Interviewer: The target is a nuclease-related domain-containing protein from Paenibacillus thiaminolyticus, possibly just one domain: MEKLCLHDVRVEYEDYVAQLDFVVISNKFTCILETKKLSGNITIDQDGNFVRTLKNRYGKEYKEGIYSPITQNARHIDIIKYVLSKELKINNMPILSLVVMANPKTIINKYRCPEEIEKSIIKYDQIKVTLAKISE

The starting binder is a nanobody: DVQLVESGGGLVQPGGSLRLSCAASGDLSRFYLAGWYRQAPGKQRELVATISSGGSTNYADSVKGRFTISRDNAKNTVYLQMNSLRPEDTAVYYCNAARLRPYGFFDHYWGQGTLVTVSS

Predicted structure:
Amino acid sequence: MEKLCLHDVRVEYEDYVAQLDFVVISNKFTCILETKKLSGNITIDQDGNFVRTLKNRYGKEYKEGIYSPITQNARHIDIIKYVLSKELKINNMPILSLVVMANPKTIINKYRCPEEIEKSIIKYDQIKVTLAKISE
Amino acid sequence: DVQLVESGGGLVQPGGSLRLSCAASGDLSRFYLAGWYRQAPGKQRELVATISSGGSTNYADSVKGRFTISRDNAKNTVYLQMNSLRPEDTAVYYCNAARLRPYGFFDHYWGQGTLVTVSS
Repeated sequence: MEKLCLHDVRVEYEDYVAQLDFVVISNKFTCILETKKLSGNITIDQDGNFVRTLKNRYGKEYKEGIYSPITQNARHIDIIKYVLSKELKINNMPILSLVVMANPKTIINKYRCPEEIEKSIIKYDQIKVTLAKISE
Repeated sequence: DVQLVESGGGLVQPGGSLRLSCAASGDLSRFYLAGWYRQAPGKQRELVATISSGGSTNYADSVKGRFTISRDNAKNTVYLQMNSLRPEDTAVYYCNAARLRPYGFFDHYWGQGTLVTVSS
């Protein structure tokens, strides 16, 4: 079996609970896919801030910072590494988390975004290609 | 290749204040997430506070309103200001930083810890 995909995975560690949208497991890695359905267009600045462009009731554009899904992913990965090591004695499994922008109409501006952030955020149609690149 | 060194721990009375510092040997601006964890005797390590490269913060419920995390990338330092300290805040405090790699991988780095004791 090359890959196994699990949906709606709940991982608990003491008082911390992680609810994961999709987990892809292969012999080379474990990948968490965190899907986000966001309105408005997204800009990711050079410091890694996620900024959403919205319109107020008068039609004027304004910007709003949002909680970074990459921060959430970092915390999820830390918990999963702990559980794999402590409960299953698995210490050598690469674990990664990708943010998947599920709305096909969302425009993501990454012009000044650091490469590591840029390559951690993908659109839904890029999942298969991205996982293939990681497998090489 | 990156070292984190905590300082500022010590003995303090209940209700007192203490400021922890975490100096990074490398460029802190390359770390997406930095934070503080603590471990009390006989307990597992728990999250205290995090701060992202963009300045977004998150706190454990037990410290909200009393603790403030900040970072100064020019000084390669992360701070934890602890006010209204309680005996249950007694723990070894660990600095943590996470470097994001392409495709959602993280490298995590830990300091050696600094002891905070809150006692009358």

How does it sit?

Designer: It has no reliably predicted position on the target. All structures and binding effects here are computed, not measured. Numbering runs sequentially along each chain, without an antibody scheme.

Interviewer: Take p.Gly104Val, in the binder's CDR3 loop, where no contacts can be assigned. Which way does predicted binding move?

Designer: Downward. The placement stays uncertain, so contacts cannot explain why. The starting design remains the current lead.

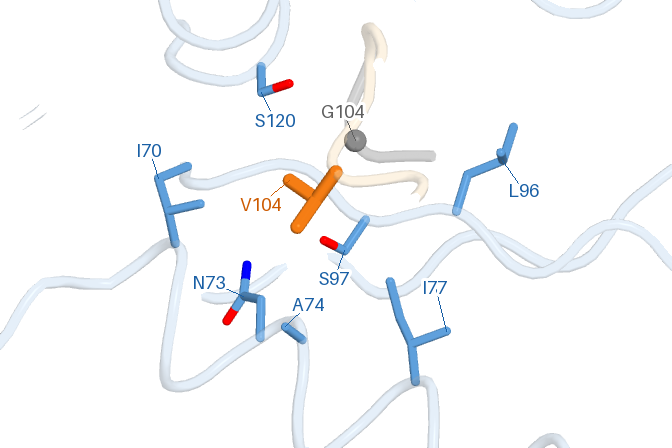
Binder mutation p.Gly104Val near target Ile70, Ser97 and Ser120, with the old side chain gray, the new orange and target residues blue. Dashes in these pictures mark polar contacts in a single prediction; only those that persist from model to model count as bonds in the text.

Interviewer: In CDR2, Thr50 also has no assignable partner. Does p.Thr50Gln lose predicted affinity?

Designer: No, it gains greatly and becomes the current lead. The nanobody now has a defined position, with Gln50 grazing target Ala74, Arg75 and Asp78. A longer polar side chain may suit that charged helical surface, though such light contact hardly explains the gain.

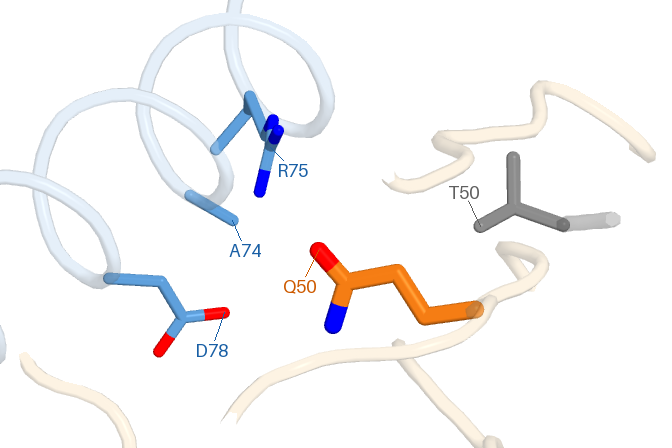
Mutation p.Thr50Gln with target Ala74, Arg75 and Asp78.

Interviewer: Binder Ser53 hydrogen-bonds to target Asp47's backbone, while Gly104's backbone bonds to target Ser97 and Ser120. Could p.Ser53Trp + p.Gly104Thr weaken the modelled interaction?

Designer: Yes, severely, and the placement becomes unreliable. Branched threonine may crowd the close backbone pairing, or tryptophan may be too bulky. This design cannot separate them.

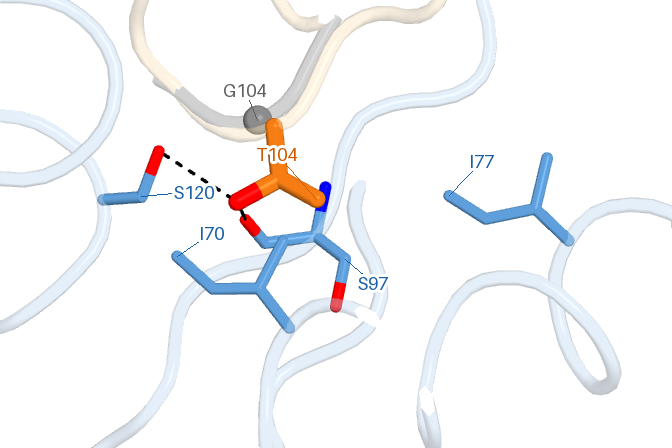
Mutation p.Gly104Thr with target Ile70, Ser97 and Ser120.

Interviewer: In CDR1, Leu33 brushes target Thr71 and Ala74. Is p.Leu33Asn predicted to bind more strongly or weakly than the current lead?

Designer: Far more weakly, with no dependable docking. Leucine may support the neighboring binder loops through hydrophobic packing that polar asparagine cannot supply.

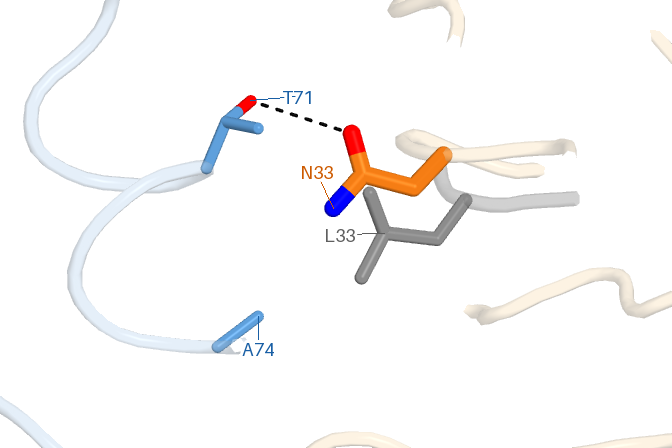
Mutation p.Leu33Asn with target Thr71 and Ala74.

Interviewer: Back to Gly104 and its backbone bonds to the two target serines. What direction is predicted for p.Gly104Asn?

Designer: Steeply downward. Asn104 rests against target Ile70 and Ser97 and bonds with both serines, and binder Tyr103 gains a bond to Ser120. But the backbone-to-backbone bond from position 104 to Ser97 disappears. I infer that a side chain disturbs the close approach glycine allows.

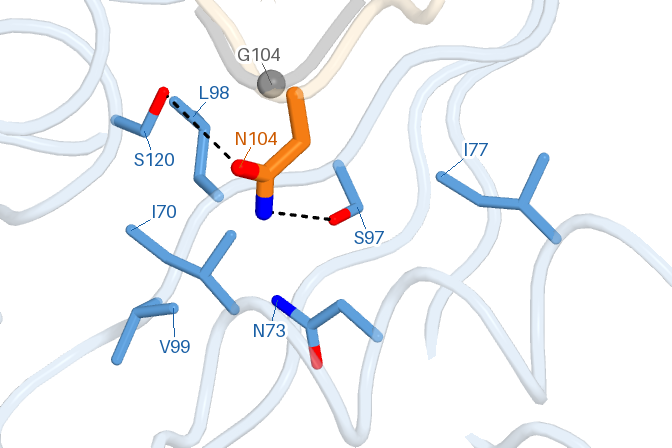
Mutation p.Gly104Asn with target Ile70, Ser97 and Ser120.

Interviewer: Binder Tyr32 hydrogen-bonds to target Ser68 and Thr71 and lies against Ile70, Thr71 and Ile117. In CDR3, Phe106 covers target Ala74 and Ile77. Does p.Tyr32Trp + p.Phe106Arg cost predicted affinity?

Designer: Yes, a great deal, and the model no longer settles on a position. Tryptophan lacks tyrosine's hydroxyl, and arginine brings charge to a nonpolar patch. Either could be responsible.

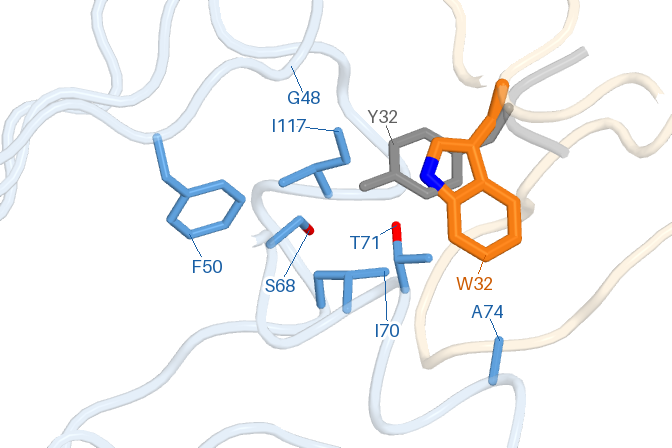
Mutation p.Tyr32Trp with target Ser68, Ile70, Thr71 and Ile117.

Interviewer: Binder Ser53 has its bond to Asp47's backbone, and Arg101 in CDR3 skims target Glu116 and Ser120. Could p.Ser53Arg + p.Arg101Gln weaken modelled binding?

Designer: Unlikely; it should strengthen it, making this the current lead. Arg53 lies along target Asp47, forms a salt bridge with it and bonds to Gln46's backbone. Gln101 skims the same residues as before, and binder Ser56 gains a hydrogen bond to target Thr71. The charge pairing is a plausible cause, though two mutations came together.

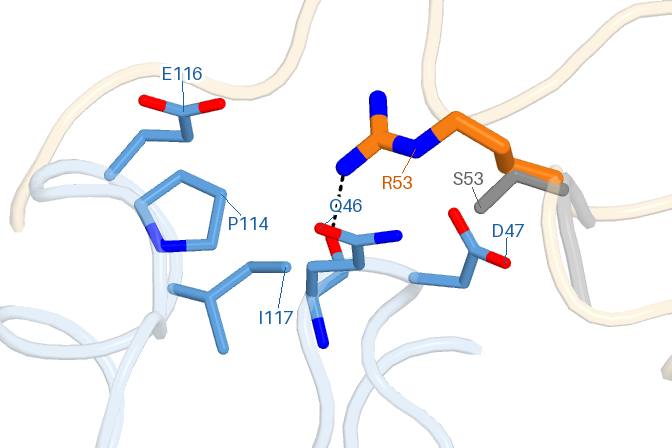
Mutation p.Ser53Arg with target Gln46 and Asp47.

Interviewer: Binder Asn58 bonds to target Tyr67 and Thr71's backbone, and leans on Arg75. Tyr103 pairs backbones with target Ser97 and nestles against Leu98, Lys119, Thr130 and Ile134. Is p.Asn58Asp + p.Tyr103Met predicted to be stronger or weaker?

Designer: Weaker. Asp58 keeps the Tyr67 bond and forms a salt bridge with Arg75, but loses the Thr71 bond. Met103 adds a backbone bond to Lys119 while packing only against Thr130 and Ile134. Binder Ser56 also loses its hold on Tyr67 and Thr71. The losses apparently outweigh the additions, but neither mutation can be singled out.

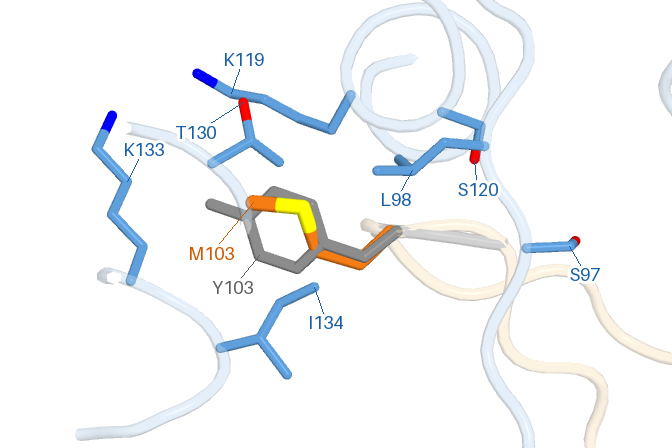
Mutation p.Tyr103Met with target Ser97, Leu98, Lys119, Thr130 and Ile134.

Interviewer: Binder Gln101 only grazes target Glu116 and Ser120. Which way does the reversal, p.Gln101Arg, move predicted binding?

Designer: Neither way appreciably, so Gln101 stays. Arginine makes the same faint contacts. That points to Arg53 as the source of the earlier gain.

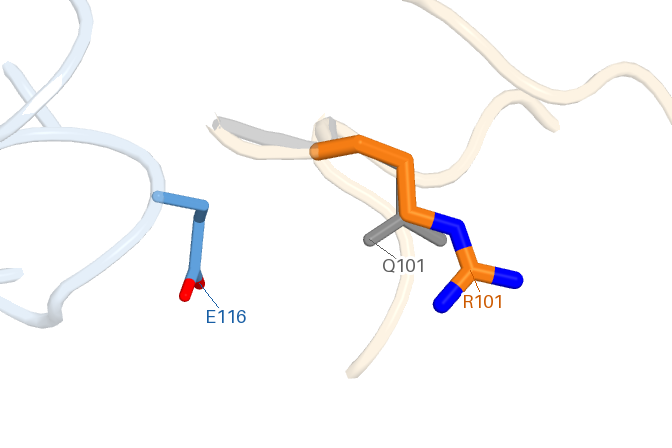
Mutation p.Gln101Arg with target Glu116.

Interviewer: In CDR2, Thr57 bonds through its backbone to target Tyr67. Does p.Thr57Ser lose predicted affinity?

Designer: No, it is roughly preserved, and the current lead stands. Serine keeps that bond, and threonine's extra methyl seems dispensable.

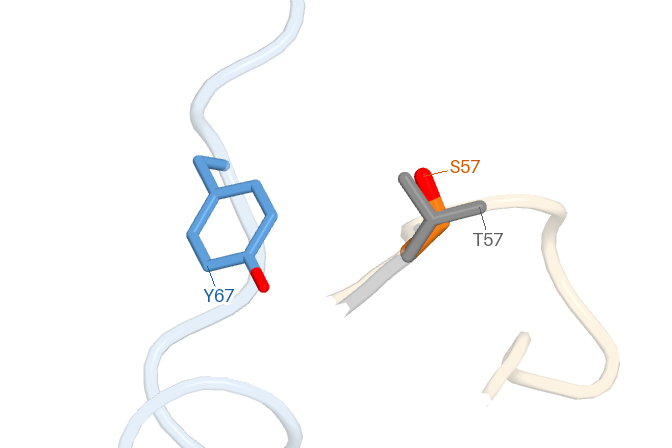
Mutation p.Thr57Ser with target Tyr67.

Interviewer: Could p.Thr57Tyr, at that same backbone contact, weaken the modelled interaction?

Designer: Unlikely; it should strengthen it, and this becomes the current lead. The backbone bond to Tyr67 remains its only contact, leaving the gain unexplained. The ring might help steady CDR2.

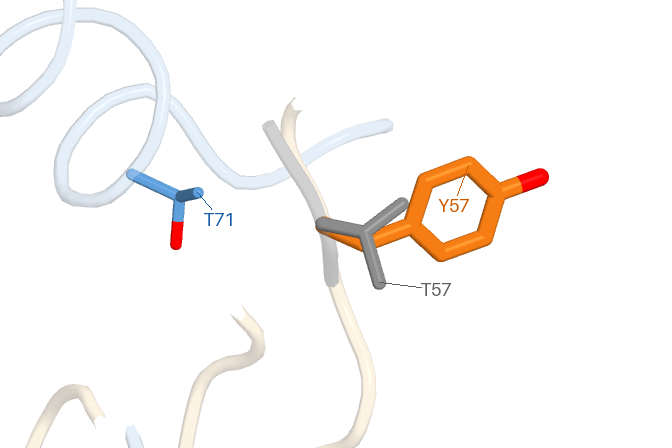
Mutation p.Thr57Tyr with target Thr71.

Interviewer: Binder Tyr32 still bonds to target Ser68 and Thr71 while touching Ile70, and Gly104 holds target Ser97 and Ser120. Is p.Tyr32Arg + p.Gly104Asn a stronger or weaker predicted binder?

Designer: Much weaker, without a trustworthy placement. Asn104 was already damaging alone, so the cost of losing the aromatic ring at 32 is unknown.

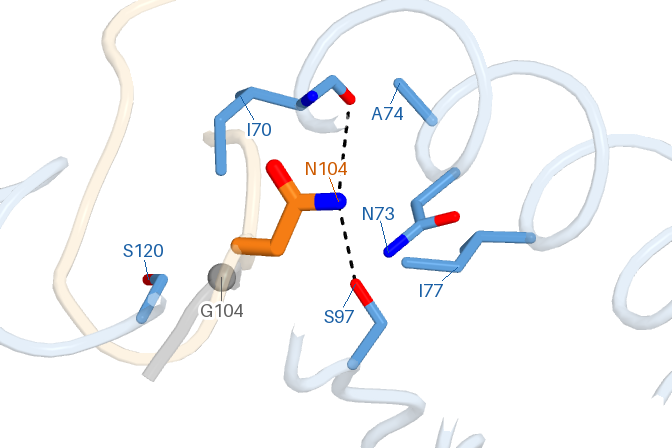
Mutation p.Gly104Asn with target Ile70, Ser97 and Ser120.

Interviewer: Tyr59, in CDR2, makes no lasting target contact. What direction is predicted for p.Tyr59Trp?

Designer: No real change, so Tyr59 stays. Tryptophan just brushes target Arg75, probably too lightly to matter.

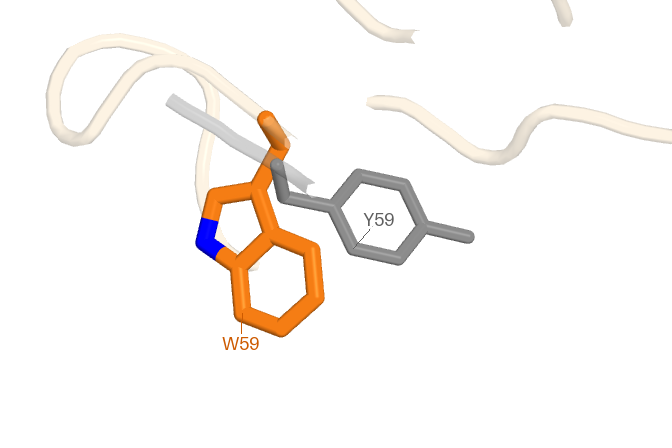
Mutation p.Tyr59Trp, with no target residue close enough to draw.

Interviewer: Leu100, in CDR3, rests against target Glu116 and Ile117. Does p.Leu100Ile sacrifice predicted affinity?

Designer: No, it stays about level, and Leu100 is retained. Isoleucine loses the Glu116 contact but keeps Ile117, suggesting that the hydrophobic contact matters more.

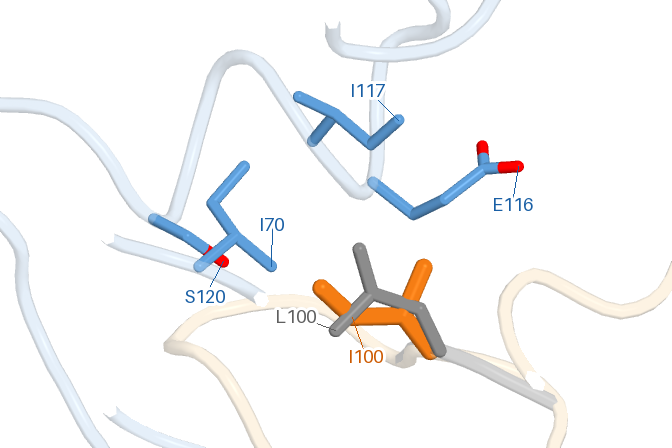
Mutation p.Leu100Ile with target Glu116 and Ile117.

Interviewer: Binder Tyr57 has its backbone bond to target Tyr67. Could p.Tyr57Arg weaken modelled binding?

Designer: Yes, it likely does. That bond survives, but neighboring Ser56 loses its hydrogen bond to target Thr71. With serine matching threonine, tyrosine ahead and arginine behind tyrosine, this side chain may act indirectly through the loop's shape.

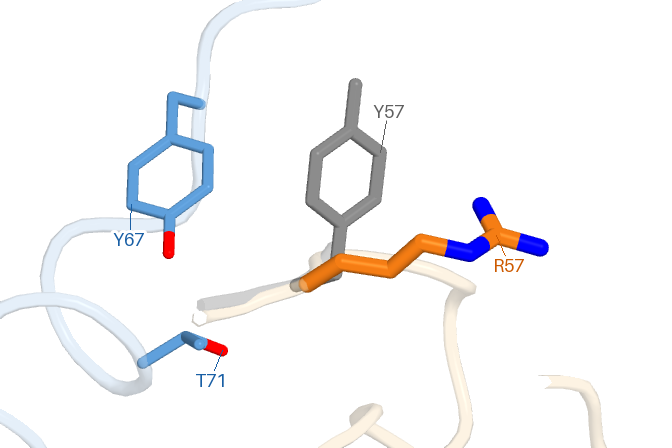
Mutation p.Tyr57Arg with target Tyr67 and Thr71.

Interviewer: Which design is best overall?

Designer: The one carrying p.Thr50Gln + p.Ser53Arg + p.Thr57Tyr + p.Arg101Gln. It has a confidently modelled interface and is predicted to bind far better than the start.

Its sequence is: DVQLVESGGGLVQPGGSLRLSCAASGDLSRFYLAGWYRQAPGKQRELVAQISRGGSYNYADSVKGRFTISRDNAKNTVYLQMNSLRPEDTAVYYCNAARLQPYGFFDHYWGQGTLVTVSS

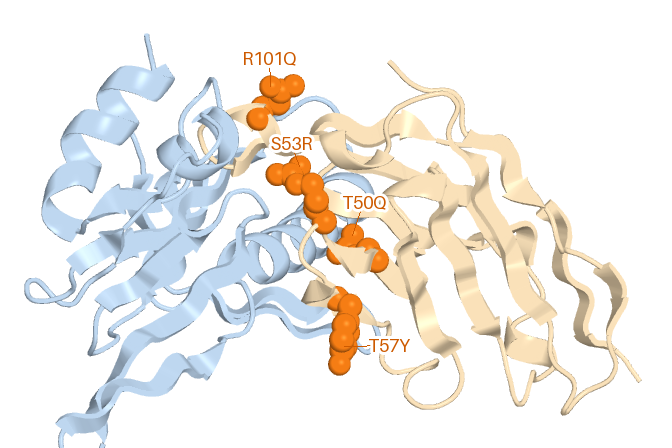
The final complex, target pale blue and binder pale orange, with side chains that differ from the start as orange spheres.

Interviewer: So what does this target want from a binder?

Designer: The predictions favor a CDR3 that pairs backbones with target Ser97 through Tyr103 and Gly104. Hydrophobic side chains surround that pairing: leucine or isoleucine at 100 against target Ile117, Tyr103 against Leu98 and Ile134, Phe105 against Pro94 and Leu96, and Phe106 against Ala74 and Ile77.

Around the target helix carrying Thr71, they favor hydrogen bonds from binder Tyr32, Ser56 and Asn58, with framework Tyr37 reaching target Asp78. A long, positive side chain at binder 53 suits target Asp47. Gln50, Leu33 and Tyr57 are favored although their direct contacts explain little, while 59 and 101 tolerate the substitutions tried.

They argue against replacing Gly104, putting asparagine at 33 or putting arginine at 57. Changing Tyr32, Tyr103 or Phe106 also looks risky, though each was altered only alongside another mutation.